Engineer: What is the target, and where does the binder sit?

Analyst: It is a DUF86 domain-containing protein from Cyanophyceae, possibly just one domain of it. The site is mostly helical, with hydrophobic side chains flanked by aspartates and a loop alongside. All structures and binding effects here are computed, and none is measured.

Engineer: The target sequence is: MRREALKRLLDAFEAIKAIERFIENCTLDHYLDDELIQSAVERKFEIIGEALKRALEADPSVLTIIPDLHRIVGTRNRIIHVYEAVDQLILWDSIQNDLPGLKSSLLAVLEKDPPTT

The starting design, a 94-residue minibinder, is: SDEVERVEEELLRLIEAVEQGITLEQAAELIEKIEEFLAAYRGGSPEIFKLLKRLFAYTYVAFLQAAREEDAEEAARELAERFRRLARVLAANQ

Folding the sequences together gives this model.
């Protein structure tokens, strides 16, 4: 895999770890009432989406390794088209049901072919 | 009032039930139920409206999980649009 793509995949991996820290002790009710956590999560999803897009542009083989890439990139686009309350619920669902698989796929790639320096 | 308290108790019970998981058919039924409560209590009780928004949130999350498990993307897509329209109504009543 090209080194530029690996650097973008690392950016996505670190952003996922940040989200996990932000919500470590957070229920859905807490999440919906905390605009600071919501804003932090929104920013990290933007970083993940952009990082995965740039990785795909740098090396198309990323699609083979991360089969759900379009779902993750599309999460940000769905948010732009829905009302605020639904936007946060889409993010919460993605954290619970999409990010763990994405994180595992990223880790497997990065352990096999770590970016140098 | 006793009627408000009965509605509040039912909404709380529905939230607890939804947390345990629902089918796509149950999600559709809950959309209709939320719409009915909203029509009946529009502008009447801030406590009921708060619980309706909470029921909506828990139902939508449970619906997204059911859509993955039942592998029924087209039916889920149609239902997602119904959820979005209901979210617009709830936002307009804030």
């Amino acid at each position: 895999m090209r080194r530029e793509a690996l650097k973008r995949l690392l950016d996505a991996f670190e952003a996922i770890k940040a989200i996990e820290r932000f919500i470590e002790n957070c229920t859905l009710d807490h999440y919906l009432d905390d605009e600071l956590i919501q804003s932090a999560v929104e920013r990290k999803f933007e970083i993940i989406g952009e990082a995965l897009k740039r990785a795909l542009e740098a090396d198309p083989s990323v699609l083979t390794i991360i089969p759900d890439l379009h779902r993750i990139v599309g999460t940000r686009n769905r948010i732009i088209h829905v009302y605020e309350a639904v936007d946060q619920l889409i993010l919460w669902d993605s954290i619970q049901n999409d990010l763990p698989g994405l994180k595992s796929s990223l880790l497997a790639v990065l352990e096999k072919d770590p970016p140098t320096t | 009032s006793d009627e408000v308290e009965r509605v509040e108790e039912e909404l709380l019970r529905l939230i607890e039930a939804v947390e345990q998981g629902i089918t796509l058919e149950q999600a559709a039924e809950l959309i209709e139920k939320i719409e009915e409560f909203l029509a009946a209590y529009r502008g009447g009780s801030p406590e009921i409206f708060k619980l309706l928004k909470r029921l909506f949130a828990y139902t939508y999350v449970a619906f997204l999980q059911a859509a993955r498990e039942e592998d029924a993307e087209e039916a889920a897509r149609e239902l997602a649009e119904r959820f979005r329209r209901l979210a617009r109504v709830l936002a307009a009543n804030q």

How do they meet?

Analyst: Mainly through the binder's third helix. Its F56, A57, Y60 and V61 cover a hydrophobic patch formed by target L28, V86, L89 and W92. Binder R54 and Y58 engage target D29, while L64 and R68 meet target D93.

Engineer: The first step changes Y to T at position 58 and R to A at position 88. What happens?

Analyst: The design is predicted to bind far more weakly, with no reliable pose. Y58 lies against target L28 and D29, hydrogen bonding to the latter, and R88 rests on target Y83. Both replacements are shorter and may fall out of reach, but their effects can't be separated here.

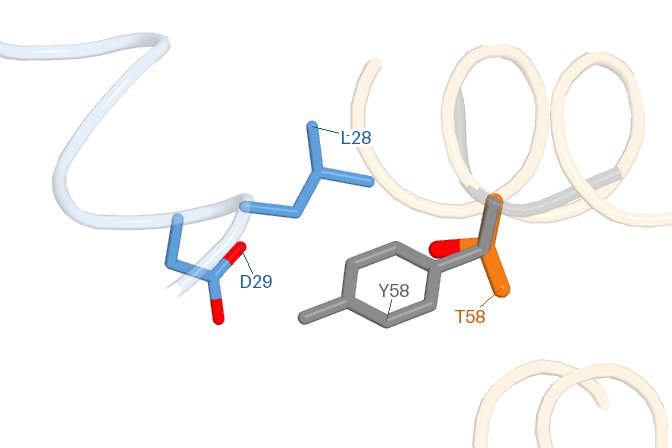
Y to T at position 58 near target L28 and D29, overlaid on the earlier pose, with the old side chain gray, the new one orange and target residues blue. Only one of the repeated predictions is pictured each time, with dashes for its possible hydrogen bonds; the description keeps to bonds found in a majority of the models.

Engineer: What about Y to S at position 58 with R to Y at position 68?

Analyst: A large predicted loss, and the binder's placement becomes uncertain. Serine lacks the ring that reaches target L28. Tyrosine cannot reproduce R68's salt bridges to target D93 and D98, though it removes a positive charge near target R71. Either mutation could be responsible.

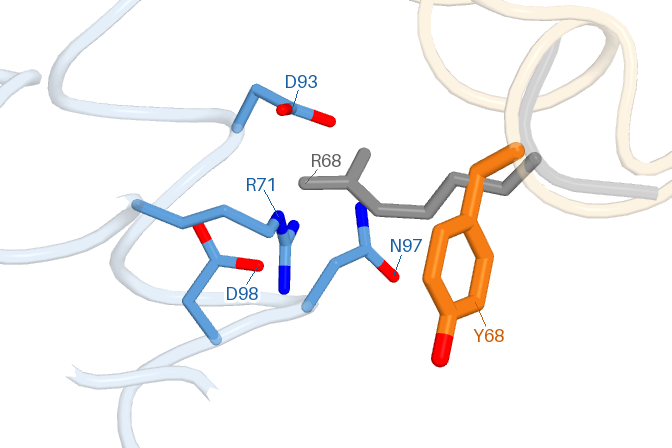
R to Y at position 68, overlaid on the earlier pose, with target R71, D93, N97 and D98.

Engineer: And Y to G at position 41 with R to L at position 84?

Analyst: The modelled interaction gets stronger, so this becomes the incumbent. Position 41, in a binder loop, has no stable target contact either way. R84, on the fourth helix, has none either, whereas leucine reaches target V86. Extending the hydrophobic contact plausibly helps, but the glycine may contribute too.

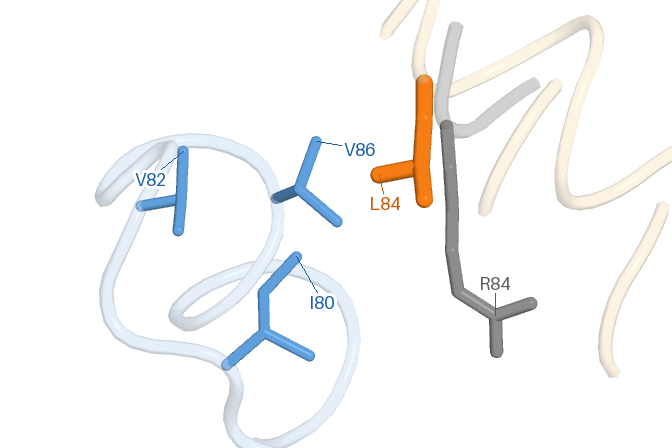
R to L at position 84, with target I80, V82 and V86.

Engineer: How does F to R at position 37 fare?

Analyst: It is computed to be highly unfavorable, leaving no trustworthy pose. F37, on the second helix, makes no lasting target contact, so the interface doesn't explain this. Perhaps a charge in place of the aromatic ring disturbs the binder's own packing.

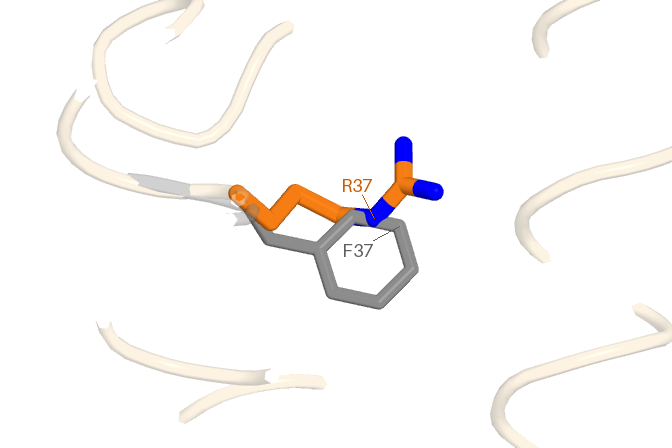
F to R at position 37, overlaid on the earlier pose, with no target residue close enough to draw.

Engineer: Next is E to K at position 19.

Analyst: That is a predicted gain, and it is carried forward. E19, on the first helix, has no persistent target contact, while lysine just grazes target D29. Binder R54 also gains a salt bridge to target D33. Swapping negative for positive probably suits this acidic edge.

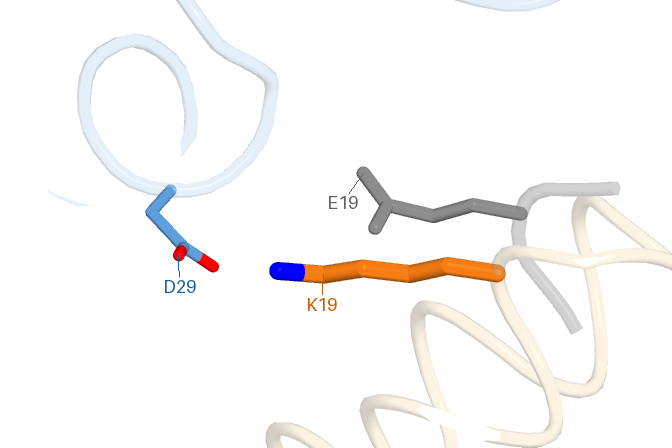
E to K at position 19, with target D29.

Engineer: What comes of R to L at position 68 with L to S at position 84?

Analyst: The result is a much poorer predicted binder, without a dependable pose. Leucine cannot replace R68's salt bridges to target D93 and D98. Serine removes hydrophobic bulk at 84, although L84 has no consistent target contact in this incumbent's model. The lost charge is a reasonable suspect, but it isn't isolated.

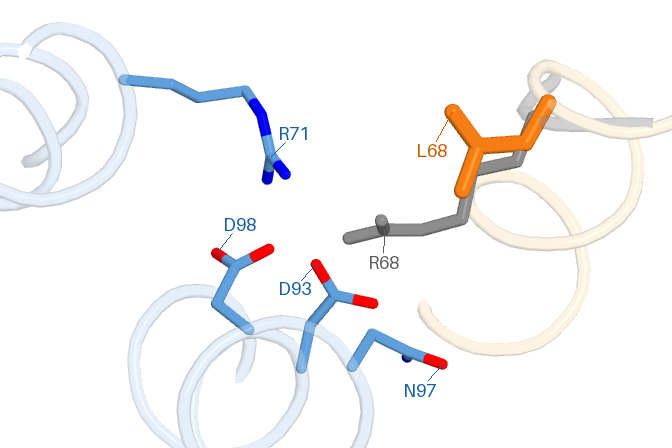
R to L at position 68, overlaid on the earlier pose, with target R71, D93, N97 and D98.

Engineer: And Y to H at position 58?

Analyst: This is predicted to bind more tightly and becomes the incumbent. Histidine keeps the contact with target L28 and the hydrogen bond to D29, but no longer packs against D29. A smaller ring that still donates a hydrogen bond may fit more comfortably, though the contacts alone don't establish why.

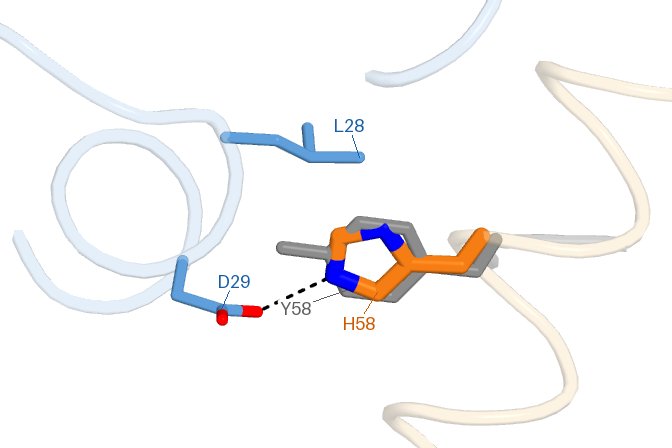
Y to H at position 58, with target L28 and D29.

Engineer: What does L to K at position 90 do?

Analyst: The modelled interaction gets much weaker. L90 only brushes target Y83, and lysine loses that contact. The binder shifts: R54 loses its packing on target D29 and L32 and its bridge to D33, while R68 gains a bridge to D98 but nears the like-charged R71. The leucine may help hold the binder's helices in position.

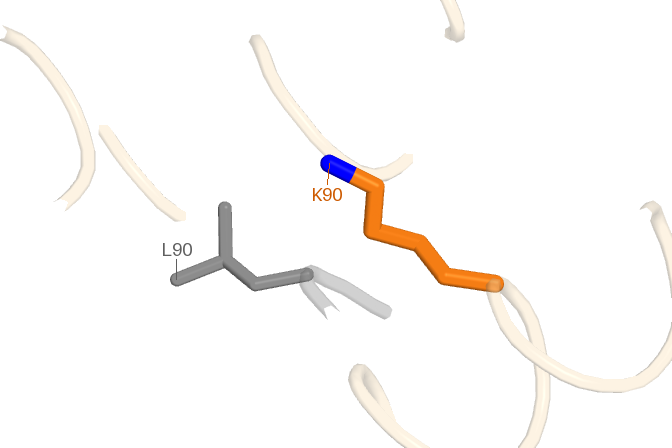
L to K at position 90, with the old binder overlaid on the new pose and no target residue close enough to draw.

Engineer: Take L to E at position 12 with Y to F at position 60.

Analyst: Predicted binding is about the same, so the incumbent stays. Neither residue at 12 engages the target. F60 keeps tyrosine's contacts with target V86 and L89 and adds I90. Elsewhere, binder Q65 gains a hydrogen bond to target N97 and H58 packs against D29, but R54 loses L32 and D33, and R68 approaches R71. These changes may offset one another.

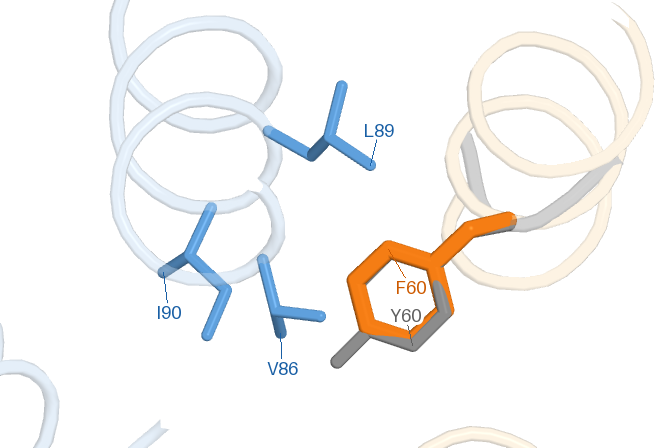
Y to F at position 60, with target V86, L89 and I90.

Engineer: What about K to I at position 53?

Analyst: It brings a large predicted loss. K53, on the third helix, lightly touches target Y83; isoleucine doesn't, and the pose moves. So faint a contact hardly explains the drop. The lost charge could matter, as could isoleucine's branching near the backbone.

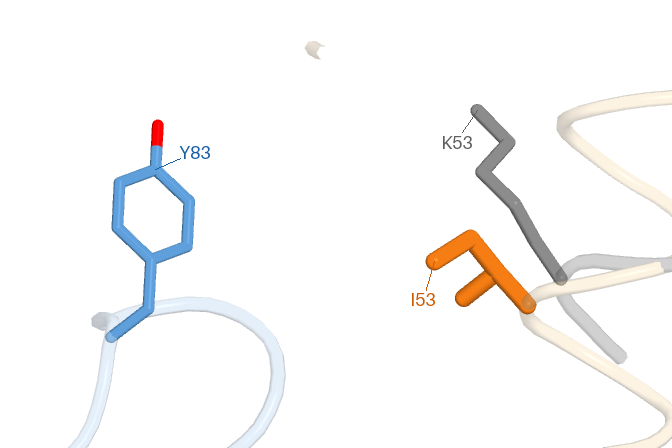
K to I at position 53, with target Y83.

Engineer: And A to L at position 75 with N to A at position 93?

Analyst: The computed interaction is essentially unchanged, and neither is kept. Both positions lie on the binder's fourth helix and make no regular target contact before or after, which fits a neutral result.

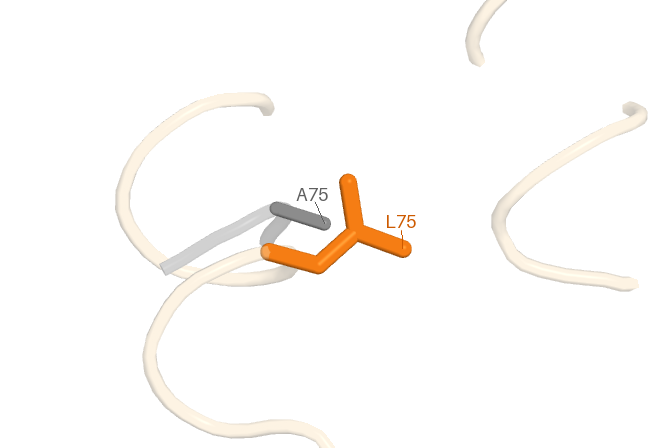
A to L at position 75, with no target residue close enough to draw.

Engineer: How about Y to V at position 60 with L to Y at position 64?

Analyst: Together they are computed to be strongly unfavorable, and no clear pose emerges. Y60 covers target V86 and L89, and L64 lies against target D93. Valine may leave a gap and tyrosine may crowd its neighbors, but the blame can't be divided.

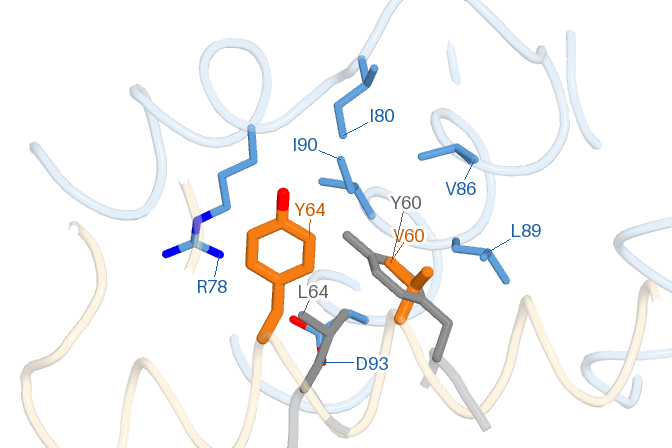
Y to V at position 60 and L to Y at position 64, with target R78, I80, V86, L89, I90 and D93.

Engineer: Now L to S at position 51, again with Y to F at position 60.

Analyst: There is no appreciable predicted change, and the incumbent stands. Position 51 stays out of the interface. F60 again adds target I90 to V86 and L89, while binder R68 bridges to target D98 and approaches R71. Both phenylalanine variants suggest that the hydroxyl at 60 is dispensable.

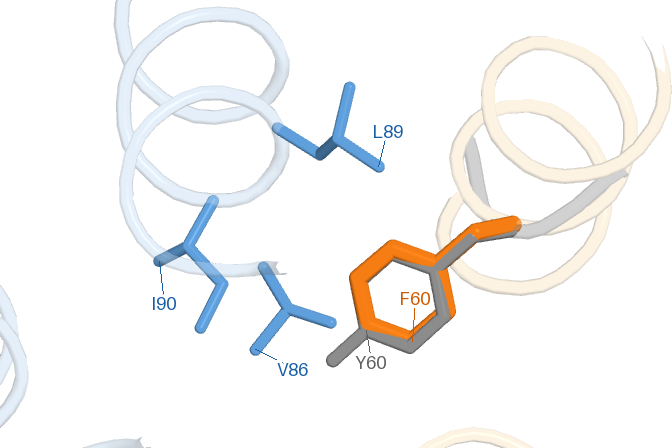
Y to F at position 60, with target V86, L89 and I90.

Engineer: What happens with L to M at position 84?

Analyst: It is an equally good predicted binder, near enough, and isn't adopted. Leucine now rests on target I80, and methionine touches both I80 and V86. Binder K19 also forms a salt bridge with target D29. Either hydrophobic side chain seems to serve, so added contacts need not mean a predicted gain.

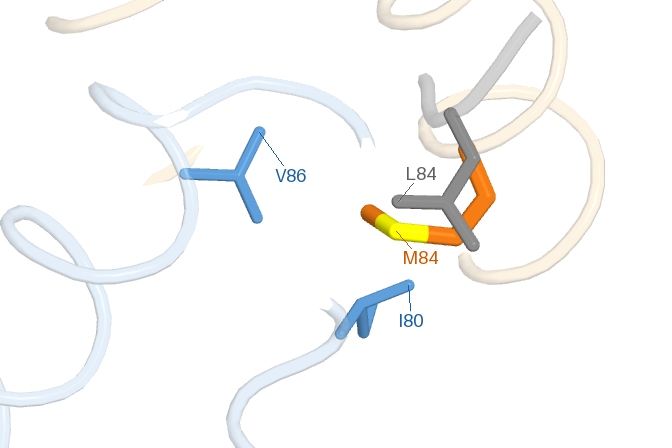
L to M at position 84, with target I80 and V86.

Engineer: And A to G at position 91?

Analyst: The modelled interaction holds about level, so alanine stays. Its methyl group sits against target Y83, which glycine only skims. At target D29, binder K19 gains a salt bridge while R54 loses its packing. The methyl appears to contribute little.

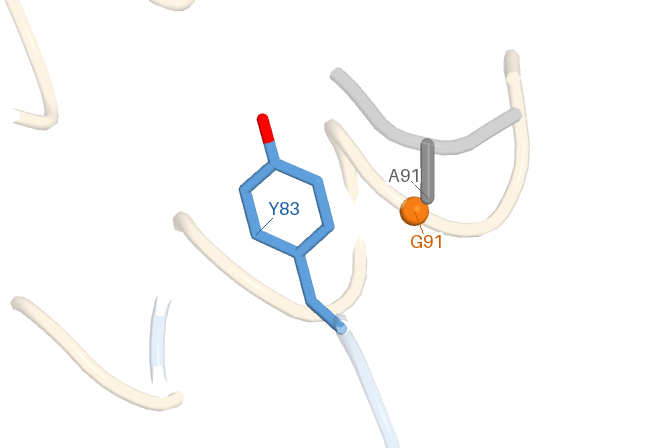
A to G at position 91, with target Y83.

Engineer: What about H to T at position 58?

Analyst: It is predicted to bind much more weakly, with no settled pose. Histidine contacts target L28 and hydrogen bonds to D29, and threonine is probably too short to do both. This mutation stands alone, suggesting that the short side chains at 58 could account for the earlier paired losses.

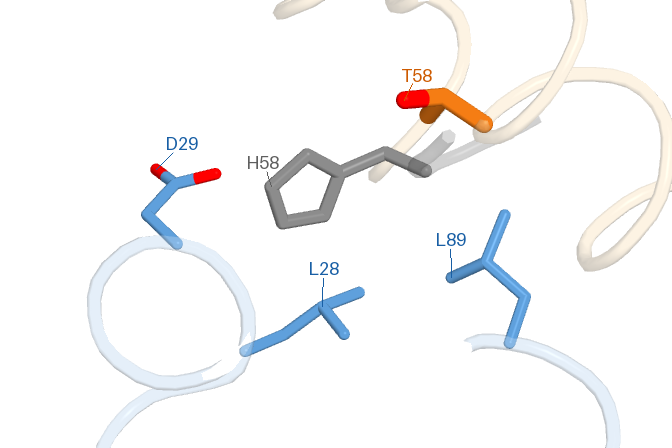
H to T at position 58, overlaid on the earlier pose, with target L28, D29 and L89.

Engineer: And L to I at position 64?

Analyst: That is a poorer predicted binder, and leucine stays. Both residues lie against target D93, but binder Y60 loses target V86 and binder V61 loses target L89. New contacts from K19 to target D29 and L90 to target Y83 don't compensate. Isoleucine's branching may nudge the helix off the hydrophobic patch.

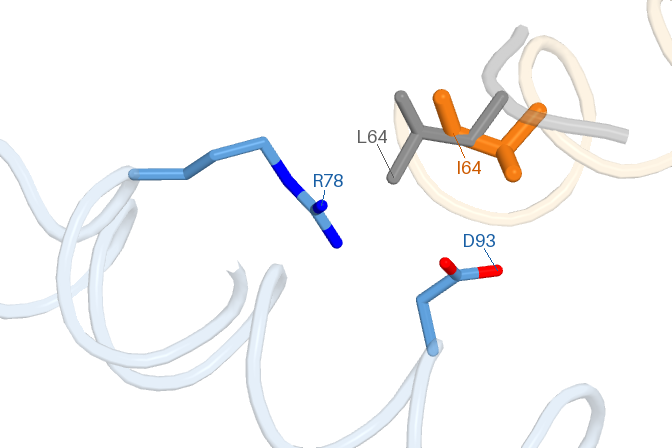
L to I at position 64, with target R78 and D93.

Engineer: Which design is best overall?

Analyst: The incumbent carrying E to K at position 19, Y to G at 41, Y to H at 58 and R to L at 84. It is predicted to bind far more tightly than the start, with a confidently modelled interface.

Its sequence is: SDEVERVEEELLRLIEAVKQGITLEQAAELIEKIEEFLAAGRGGSPEIFKLLKRLFAHTYVAFLQAAREEDAEEAARELAERFLRLARVLAANQ

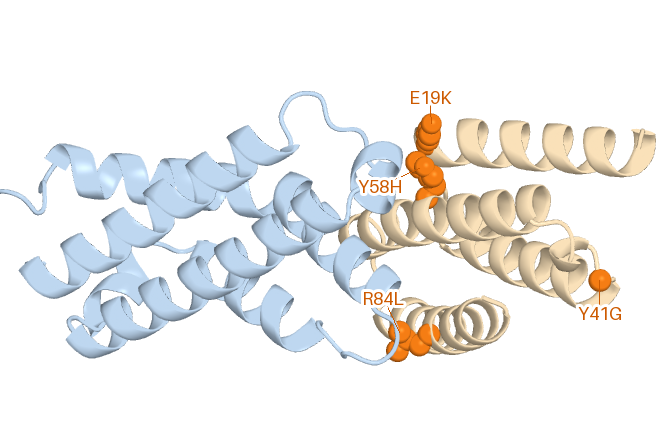
The whole final complex, with the target pale blue, the binder pale orange and side chains that differ from the start as orange spheres.

Engineer: So what does this target want from a binder?

Analyst: The predictions favor a helix laying hydrophobic residues, here F56, A57, Y60 and V61, across target L28, V86, L89 and W92. Position 60 accepts tyrosine or phenylalanine, and 64 prefers leucine to isoleucine. Position 58 does best with a ring that reaches target L28 and hydrogen bonds to D29, histidine ahead of tyrosine.

Positive charges suit the acidic flanks: binder R54 at target D29 and D33, K19 nearby, and R68 at target D93, although R68 is never changed alone. On the fourth helix, leucine or methionine at 84 meets target I80, R88 meets V82, and A87 and A91 meet Y83.

The predictions argue against short side chains at 58, shrinking 60 while enlarging 64, isoleucine at 53, and positive charges in place of F37 or L90, even though those last positions have little or no target contact.